# Designing a nanobody against a ThiS family protein

The target is a bacterial ThiS family protein.

Target sequence: MPTVHFTANLQRHVASPTIVVEGATVGEVLAAVFEQNPRLRGYVVDEQGAVRKHMNVFIDGVQLRDRAGTSDAVTPESEIYVIQALSGG

Starting nanobody, numbered sequentially rather than by an antibody scheme: EVQLVESGGGVVQPGGSLRLSCAASGFTISSYFMSWVRQAPGKGPEWVSSIDKSNGMKMYADSVKGRFTISRDNSKNTLYLQMNSLRPEDTALYYCAKDVPTYWPEGRSSQGTLVTVSS

Backbone model:
């Protein structure tokens, strides 16, 4: 099962420990994350489900390409990082 | 207590290379998600790159991917940024940080290192 990591600055606002979830796409992984921690949804995605402009998502070191549909493929060995970028820039 | 000291900046021509260093004291860099951030004249701060604490997974902003390489030497408690194929748009004051800062500049203990890419 893929492993999802969150930066410490996001954890200051909402509990977001490293979590292992099922999913074959980023969208499925994020849905599983939000199921376990619903408060994360608003920090990571907008009302249309697109990854927010200030959020960076990486799959095995490769930046998410489909921010709107989150269709990027994920494997059971994948390491996914959700990084809150600096908001002022 | 906690200190980060950046160095290695300078003036280079477009297409040139620089290697930035960030010497850390007061904490162990391998225990933290470490980042490089830059601020160009007249712009807000921009996240550049990060390296994960345990597995060393490296991540880059699209604007620098393929040109910059983040690394660390845990025995020297030092973070690095190798910058190749430099462009005028890379001109900025570069900082290292523990984690990814949420607001910049806030409580920084370092002055950064200036990179100027100009002919």
């Amino acid at each position: 099962m893929p492993t999802v990591h969150f930066t410490a600055n996001l954890q200051r606002h909402v509990a977001s420990p490293t979590i292992v979830v099922e999913g074959a796409t980023v969208g499925e992984v994020l849905a599983a994350v939000f199921e376990q921690n619903p408060r994360l949804r608003g920090y990571v995605v907008d009302e249309q489900g697109a990854v927010r402009k200030h959020m960076n998502v990486f799959i095995d070191g490769v930046q998410l390409r489909d921010r709107a549909g989150t269709s990027d493929a994920v494997t059971p060995e994948s390491e996914i990082y959700v990084i809150q970028a600096l908001s002022g820039g | 207590e906690v200190q980060l000291v950046e160095s290695g900046g300078g003036v280079v021509q477009p297409g040139g290379s620089l290697r930035l260093s960030c010497a850390a004291s007061g904490f162990t860099i391998s225990s933290y998600f470490m980042s490089w951030v830059r601020q160009a004249p007249g712009k807000g701060p921009e996240w550049v790159s990060s390296i994960d604490k345990s597995n060393g997974m490296k991540m880059y902003a699209d604007s620098v991917k393929g040109r910059f390489t983040i690394s660390r030497d845990n025995s020297k408690n030092t973070l690095y940024l190798q910058m190749n194929s430099l462009r005028p748009e890379d001109t900025a004051l570069y900082y290292c940080a523990k984690d990814v800062p949420t607001y910049w500049p806030e409580g920084r203990s370092s002055q950064g290192t200036l990179v100027t890419v100009s002919s």

All structures and outcomes here are computed, not measured, with each effect drawn from a comparison of predicted interfaces.

## CDR2 and its neighbouring loops

Round 1. In the binder's CDR2 loop, D52 lies against target Y81 and hydrogen-bonds to it, while K53 has no steady partner. What does D52→G/K53→E do?

Result: The variant ranks lower, so the starting design remains the template, the best design so far. It has no reliable placement on the target, and the effects of the two substitutions cannot be separated.

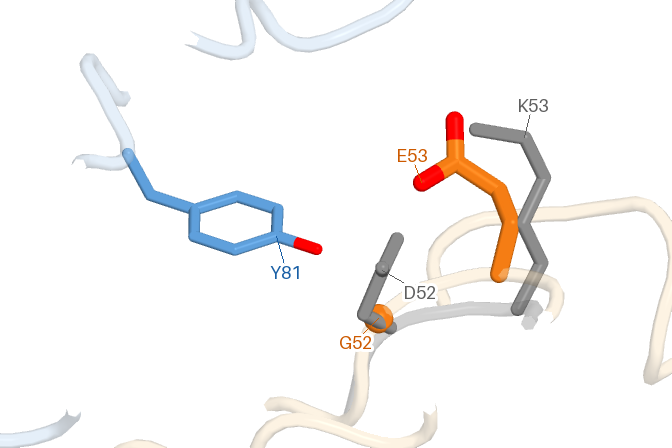
D52→G/K53→E beside target Y81, with old side chains in gray, new ones in orange and target residues in blue. In every panel, a dashed line is a polar contact in that particular model; the discussion ignores those that don't recur across predictions.

Round 2. V100, in CDR3, touches target A85 and makes a backbone hydrogen bond to target N9. How does D52→G/V100→D fare?

Result: A predicted loss, with no clear binding position. Removing the D52 side chain or putting a charge in place of nonpolar valine could each be responsible.

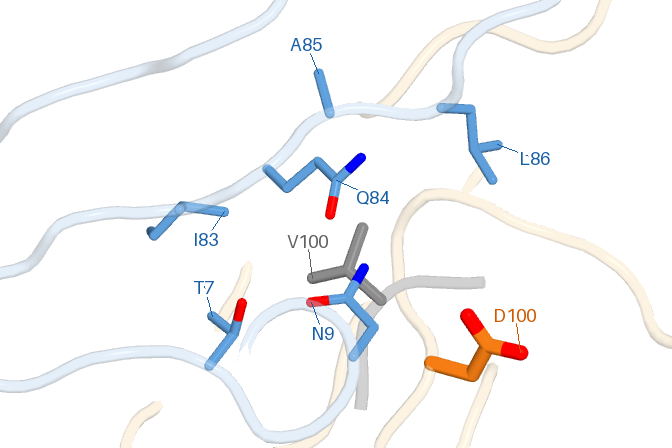
V100→D laid onto the earlier design's pose, near target N9, I83 and A85.

Round 3. F33, in CDR1, rests against target T7, Y81 and I83, sharing Y81 with binder D52. What follows from F33→I/D52→Y?

Result: The pair is predicted to destabilize the complex greatly, and its geometry is uncertain. A bulky tyrosine at 52 may crowd target Y81, though the branched isoleucine could also fit poorly.

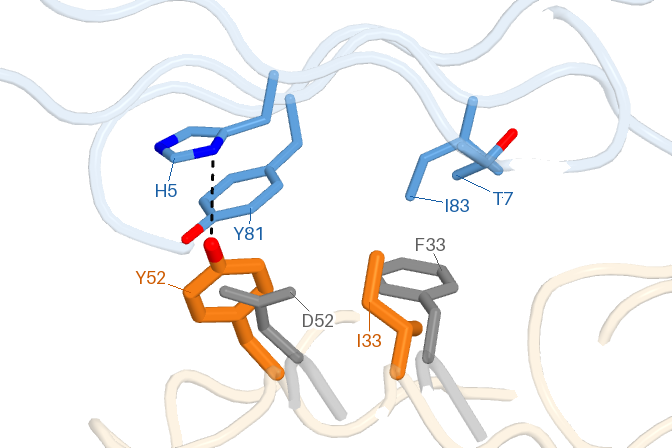
F33→I/D52→Y with target H5, T7, Y81 and I83.

Round 4. F33→L/V100→D replaces the ring facing target Y81 and the valine beside target A85. Does it help or hurt?

Result: It is expected to hurt. No dependable pose emerges. Leucine preserves nonpolar character whereas aspartate is costly to shield from water, so V100→D is the likelier cause on chemical grounds.

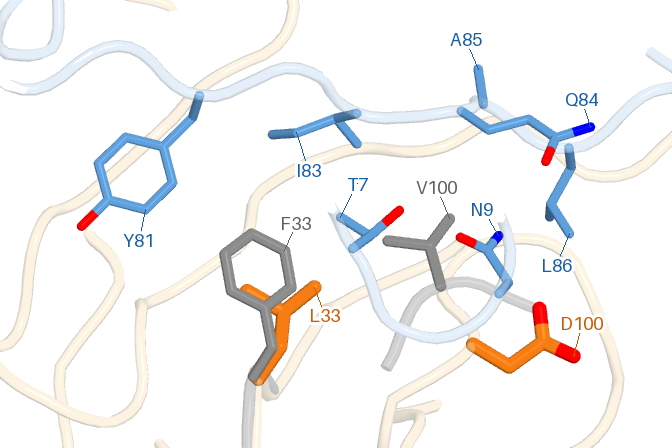
F33→L/V100→D laid onto the earlier design's pose, among target T7, N9, Y81 and I83.

Round 5. K53 makes no consistent contact with the target. What happens with K53→E alone?

Result: The design ranks lower and cannot be placed with any certainty. The contacts do not explain why reversing this charge is unfavorable in the starting template.

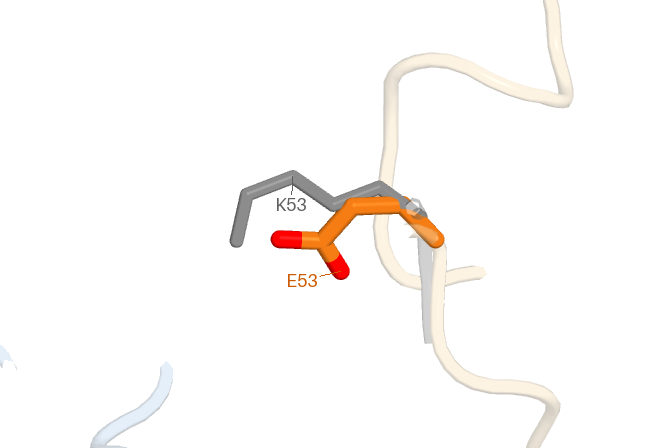
K53→E, with no target residue close enough to be drawn.

Round 6. Further along CDR2, S54 has no regular partner, while M57 reaches target D60, G61, E79 and Y81. What is the effect of S54→H/M57→I?

Result: A predicted gain, and both substitutions enter the template. H54 has no regular partner either, I57 keeps the contact with target D60, and binder M59 loses target I83. Over in CDR3, D99 now touches target T7 and hydrogen-bonds to the backbone of target A8, while V100 pairs backbone to backbone with target N9. The binder may be seating differently, to CDR3's benefit, but neither substitution can be credited alone.

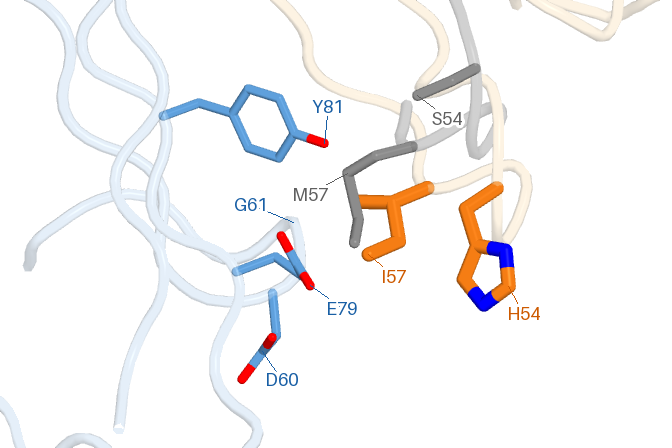
S54→H/M57→I with target D60, G61, E79 and Y81.

## CDR1 and CDR3

Round 7. In this template, F33 leans on target Y81, and P101 in CDR3 only grazes target N9 and L86. How does F33→Y/P101→S compare?

Result: It ranks far lower, with no trustworthy arrangement of the complex. The added hydroxyl may lack a partner, or losing the rigid proline may loosen CDR3.

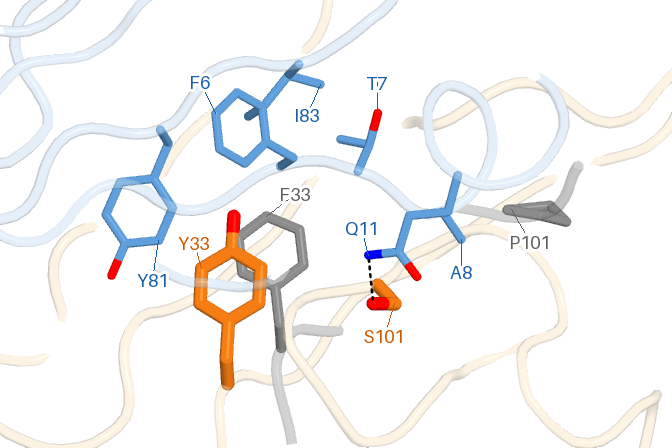
F33→Y/P101→S near target T7, A8, Y81 and I83.

Round 8. F33→L exchanges the ring against target Y81 for a smaller aliphatic side chain. What does it do on its own?

Result: It is predicted to stabilize the complex and is carried forward. L33 still sits against target Y81, so no new contact explains the gain. Leucine may simply fit the space better, which would also point to V100→D as the problem in round 4.

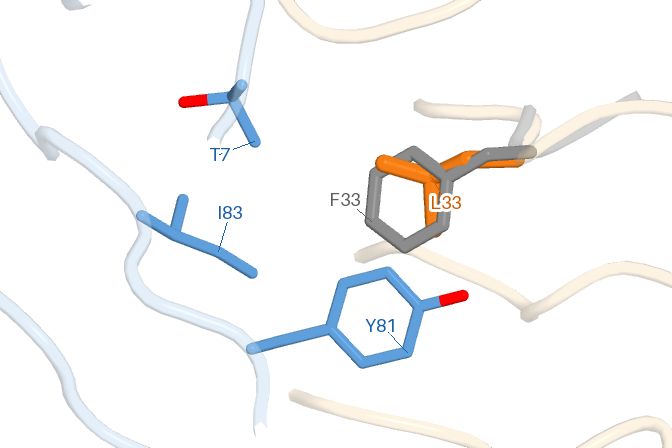
F33→L with target T7, Y81 and I83.

Round 9. K58, at the end of CDR2, brushes target G61. V100 contacts target T7 and N9 and holds the backbone bond to N9. Where does K58→R/V100→D rank?

Result: Far lower, and the binder finds no settled position. Arginine preserves the charge at 58, so suspicion again falls on aspartate at 100, although it is not isolated.

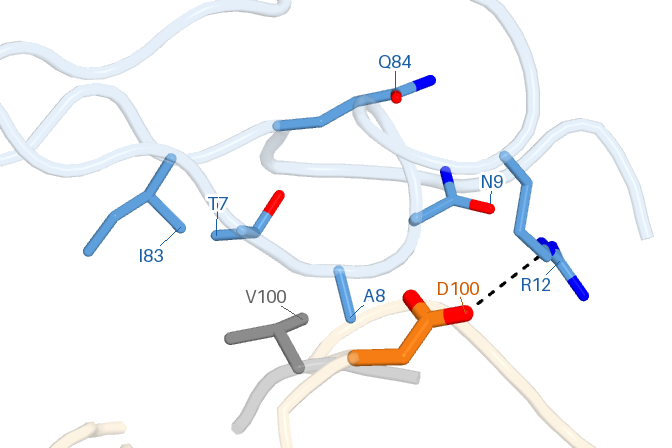
V100→D among target T7, A8, N9, R12 and I83.

Round 10. S31, in CDR1, has no lasting contact with the target. Does S31→D matter?

Result: The substitution is expected to hurt. D31 makes no lasting contact either, so direct interactions leave this loss unexplained.

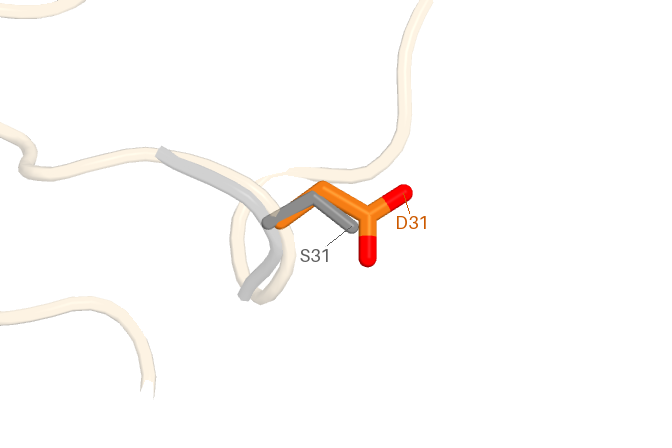
S31→D, with the old binder laid onto the new pose and no target residue near enough to draw.

Round 11. T102, in CDR3, lies against target N9 and R12. What happens when it changes along with S31, in S31→D/T102→I?

Result: A predicted loss. I102 contacts target N9 and L86, leaving R12, and binder V100 loses both its packing and its backbone bond with target N9. The larger side chain may displace the loop, but S31→D is already unfavorable alone.

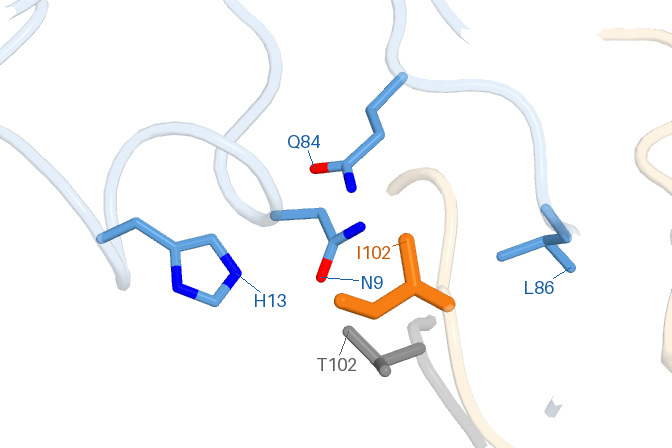
T102→I near target N9, H13, Q84 and L86, with the old binder laid onto the new pose.

Round 12. L33 touches target Y81, and V100 touches target T7 and N9. What comes of L33→F/V100→A?

Result: The predicted loss is large. F33 still meets target Y81, but A100 keeps only target T7, and binder D99 loses its bond to target A8. Binder T102 gains a hydrogen bond to target N9 while leaving target R12. Undoing round 8 probably accounts for part of the loss, and alanine may be too small to hold CDR3 in place.

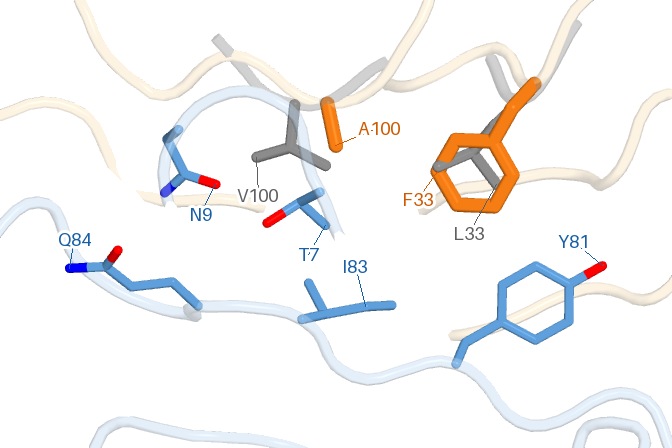
L33→F/V100→A with target T7, N9, Y81 and I83.

## The start of CDR3

Round 13. D99 nestles against target T7 and A8 and hydrogen-bonds to the A8 backbone. How does the complex respond to D99→H?

Result: It is predicted to be strongly destabilized. H99 has no steady partner, binder V100 loses its hold on target N9, and binder I57 loses a contact it makes with target E79 in the template. A compact carboxylate is well suited to accepting a hydrogen bond from a backbone NH, and this one probably helps position its neighbour too.

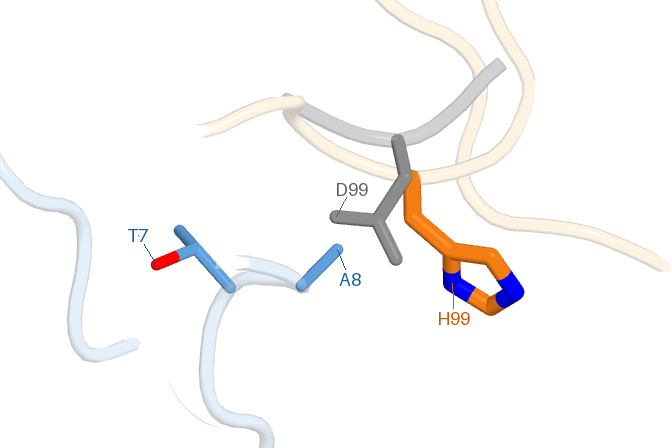
D99→H beside target T7 and A8.

Round 14. D99→M puts a flexible, nonpolar side chain at the same site by target T7 and A8. What is the outcome?

Result: This variant ranks far lower and lacks a well-defined pose. Methinine-like nonpolar packing is a poor substitute for a strong hydrogen-bond acceptor, which supports the idea that this site needs aspartate's polar interaction.

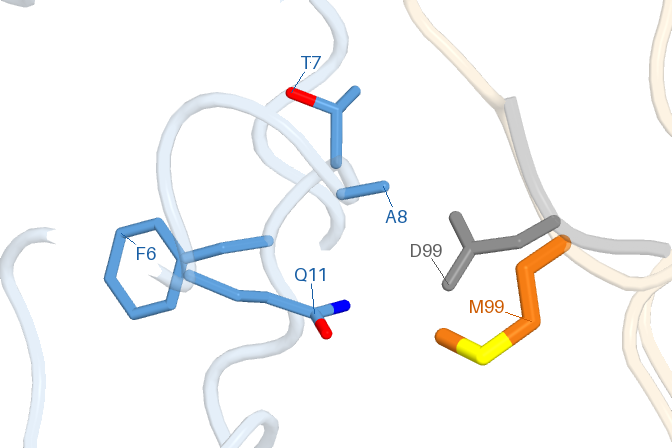
D99→M with target F6, T7, A8 and Q11.

Round 15. M59, just beyond the CDR2 loop, lies across target F58 and Y81, while V100 sits by target T7 and N9. What does M59→V/V100→H do?

Result: It is expected to hurt badly, and the binding position becomes unclear. Valine may be too short to reach the two aromatic rings, or histidine too bulky and polar for position 100.

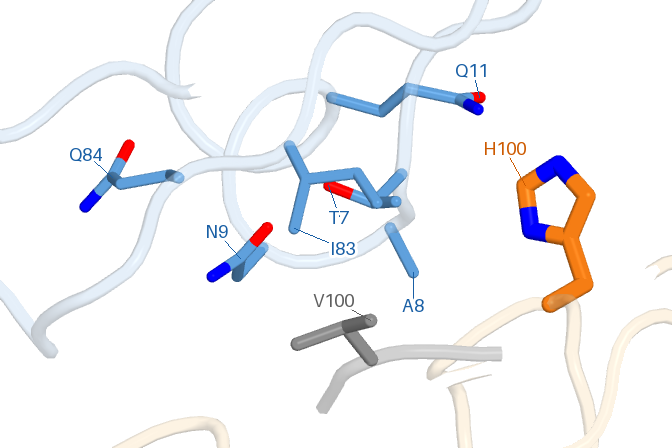
V100→H laid onto the earlier design's pose, near target T7, A8, N9 and I83.

## The loops facing target Y81 and T7 to N9

Round 16. D52 still touches target Y81 in this template, though without its original hydrogen bond. How does D52→K fare?

Result: A large predicted loss, with no reliable docking arrangement. Lysine both lengthens the side chain and reverses its charge. Together with the tyrosine variant in round 3, this suggests that room beside target Y81 is limited.

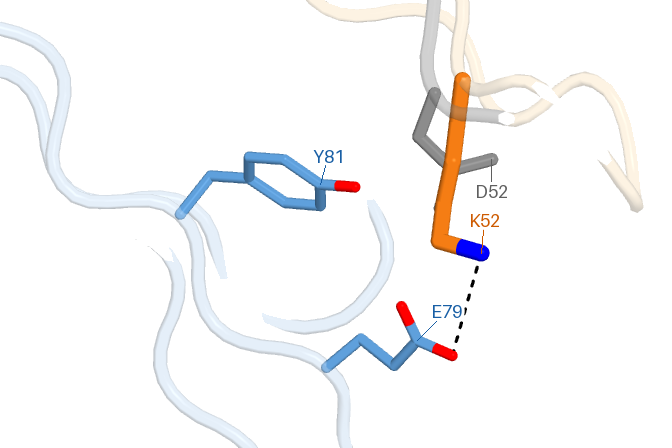
D52→K near target E79 and Y81.

Round 17. D99 and V100 together engage target T7, A8 and N9, each through packing and a hydrogen bond. What about D99→M/V100→S?

Result: The pair is predicted to destabilize the complex severely, leaving its structure in doubt. D99→M causes a large loss alone, so serine's own effect is unknown beyond its failure to compensate.

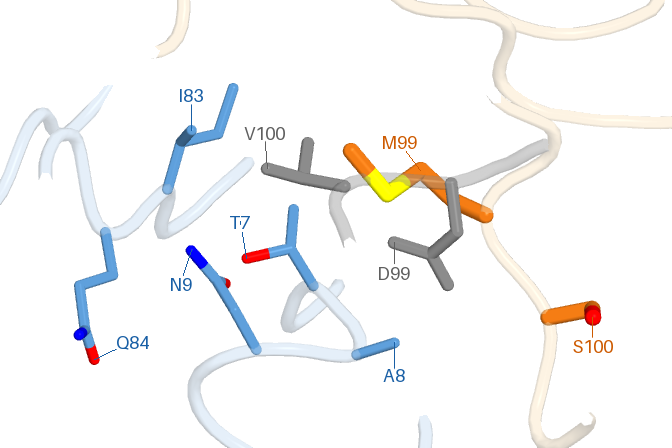
D99→M/V100→S laid onto the earlier design's pose, by target T7, A8 and N9.

Round 18. D52 rests on target Y81, and K53 now just reaches the same residue. What does D52→G/K53→E do in the current template?

Result: It ranks higher and becomes the template. G52 makes only glancing contact with target Y81, while E53 hydrogen-bonds to it. In the binder's framework, E46 gains contacts with target S87 and G88, and W47 forms a backbone-to-backbone bond with target L86.

Glycine may give glutamate the room or flexibility to reach the tyrosine, though neither substitution is isolated in this template. The same pair ranks lower in round 1, so its value appears to depend on the intervening changes at positions 33, 54 and 57.

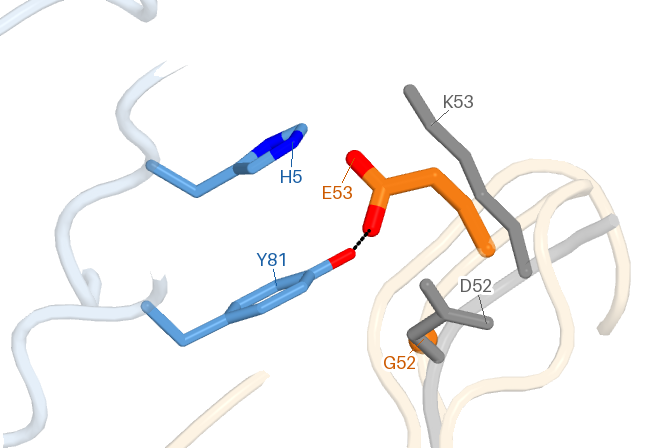
D52→G/K53→E with target H5 and Y81.

## The whole interface

The best design overall comes from round 18. It carries F33→L/D52→G/K53→E/S54→H/M57→I, ranks far higher than the starting nanobody, and has a confidently predicted interface.

Final sequence: EVQLVESGGGVVQPGGSLRLSCAASGFTISSYLMSWVRQAPGKGPEWVSSIGEHNGIKMYADSVKGRFTISRDNSKNTLYLQMNSLRPEDTALYYCAKDVPTYWPEGRSSQGTLVTVSS

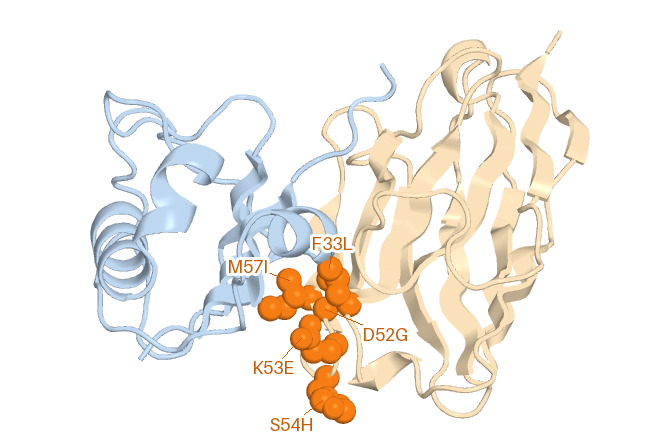
The final complex, with the target in pale blue, the binder in pale orange and side chains that differ from the start as orange spheres.

Along target T7, A8 and N9, the predictions favor a CDR3 that hydrogen-bonds to the target's backbone. Aspartate suits binder position 99, and compact, nonpolar valine suits 100, with T102 alongside touching target R12. Every variant that replaces D99 or V100 ranks lower, although V100 is only ever changed together with another residue.

Around target Y81, F58 and I83, they favor nonpolar packing bordered by polar partners. Binder L33 and M59 supply the packing, with leucine preferred to phenylalanine at 33, while E53 and N55 hydrogen-bond to target Y81. Binder I57, introduced together with H54, rests against target D60 and E79.

At the target's tail, L86 to G88, the modelled contacts come largely from binder framework residues V37, P45, E46 and W47. They offer a nonpolar surface for target L86 and backbone hydrogen bonds to the tail, though no round tests alternatives.

The predictions disfavor histidine or methionine at binder position 99, lysine at 52 and aspartate at 31, and probably also tyrosine at 52 and charged or undersized residues at 100. They favor glutamate at 53 only in the company of G52, L33, H54 and I57, so a substitution that loses in one template can be worth revisiting once its surroundings change.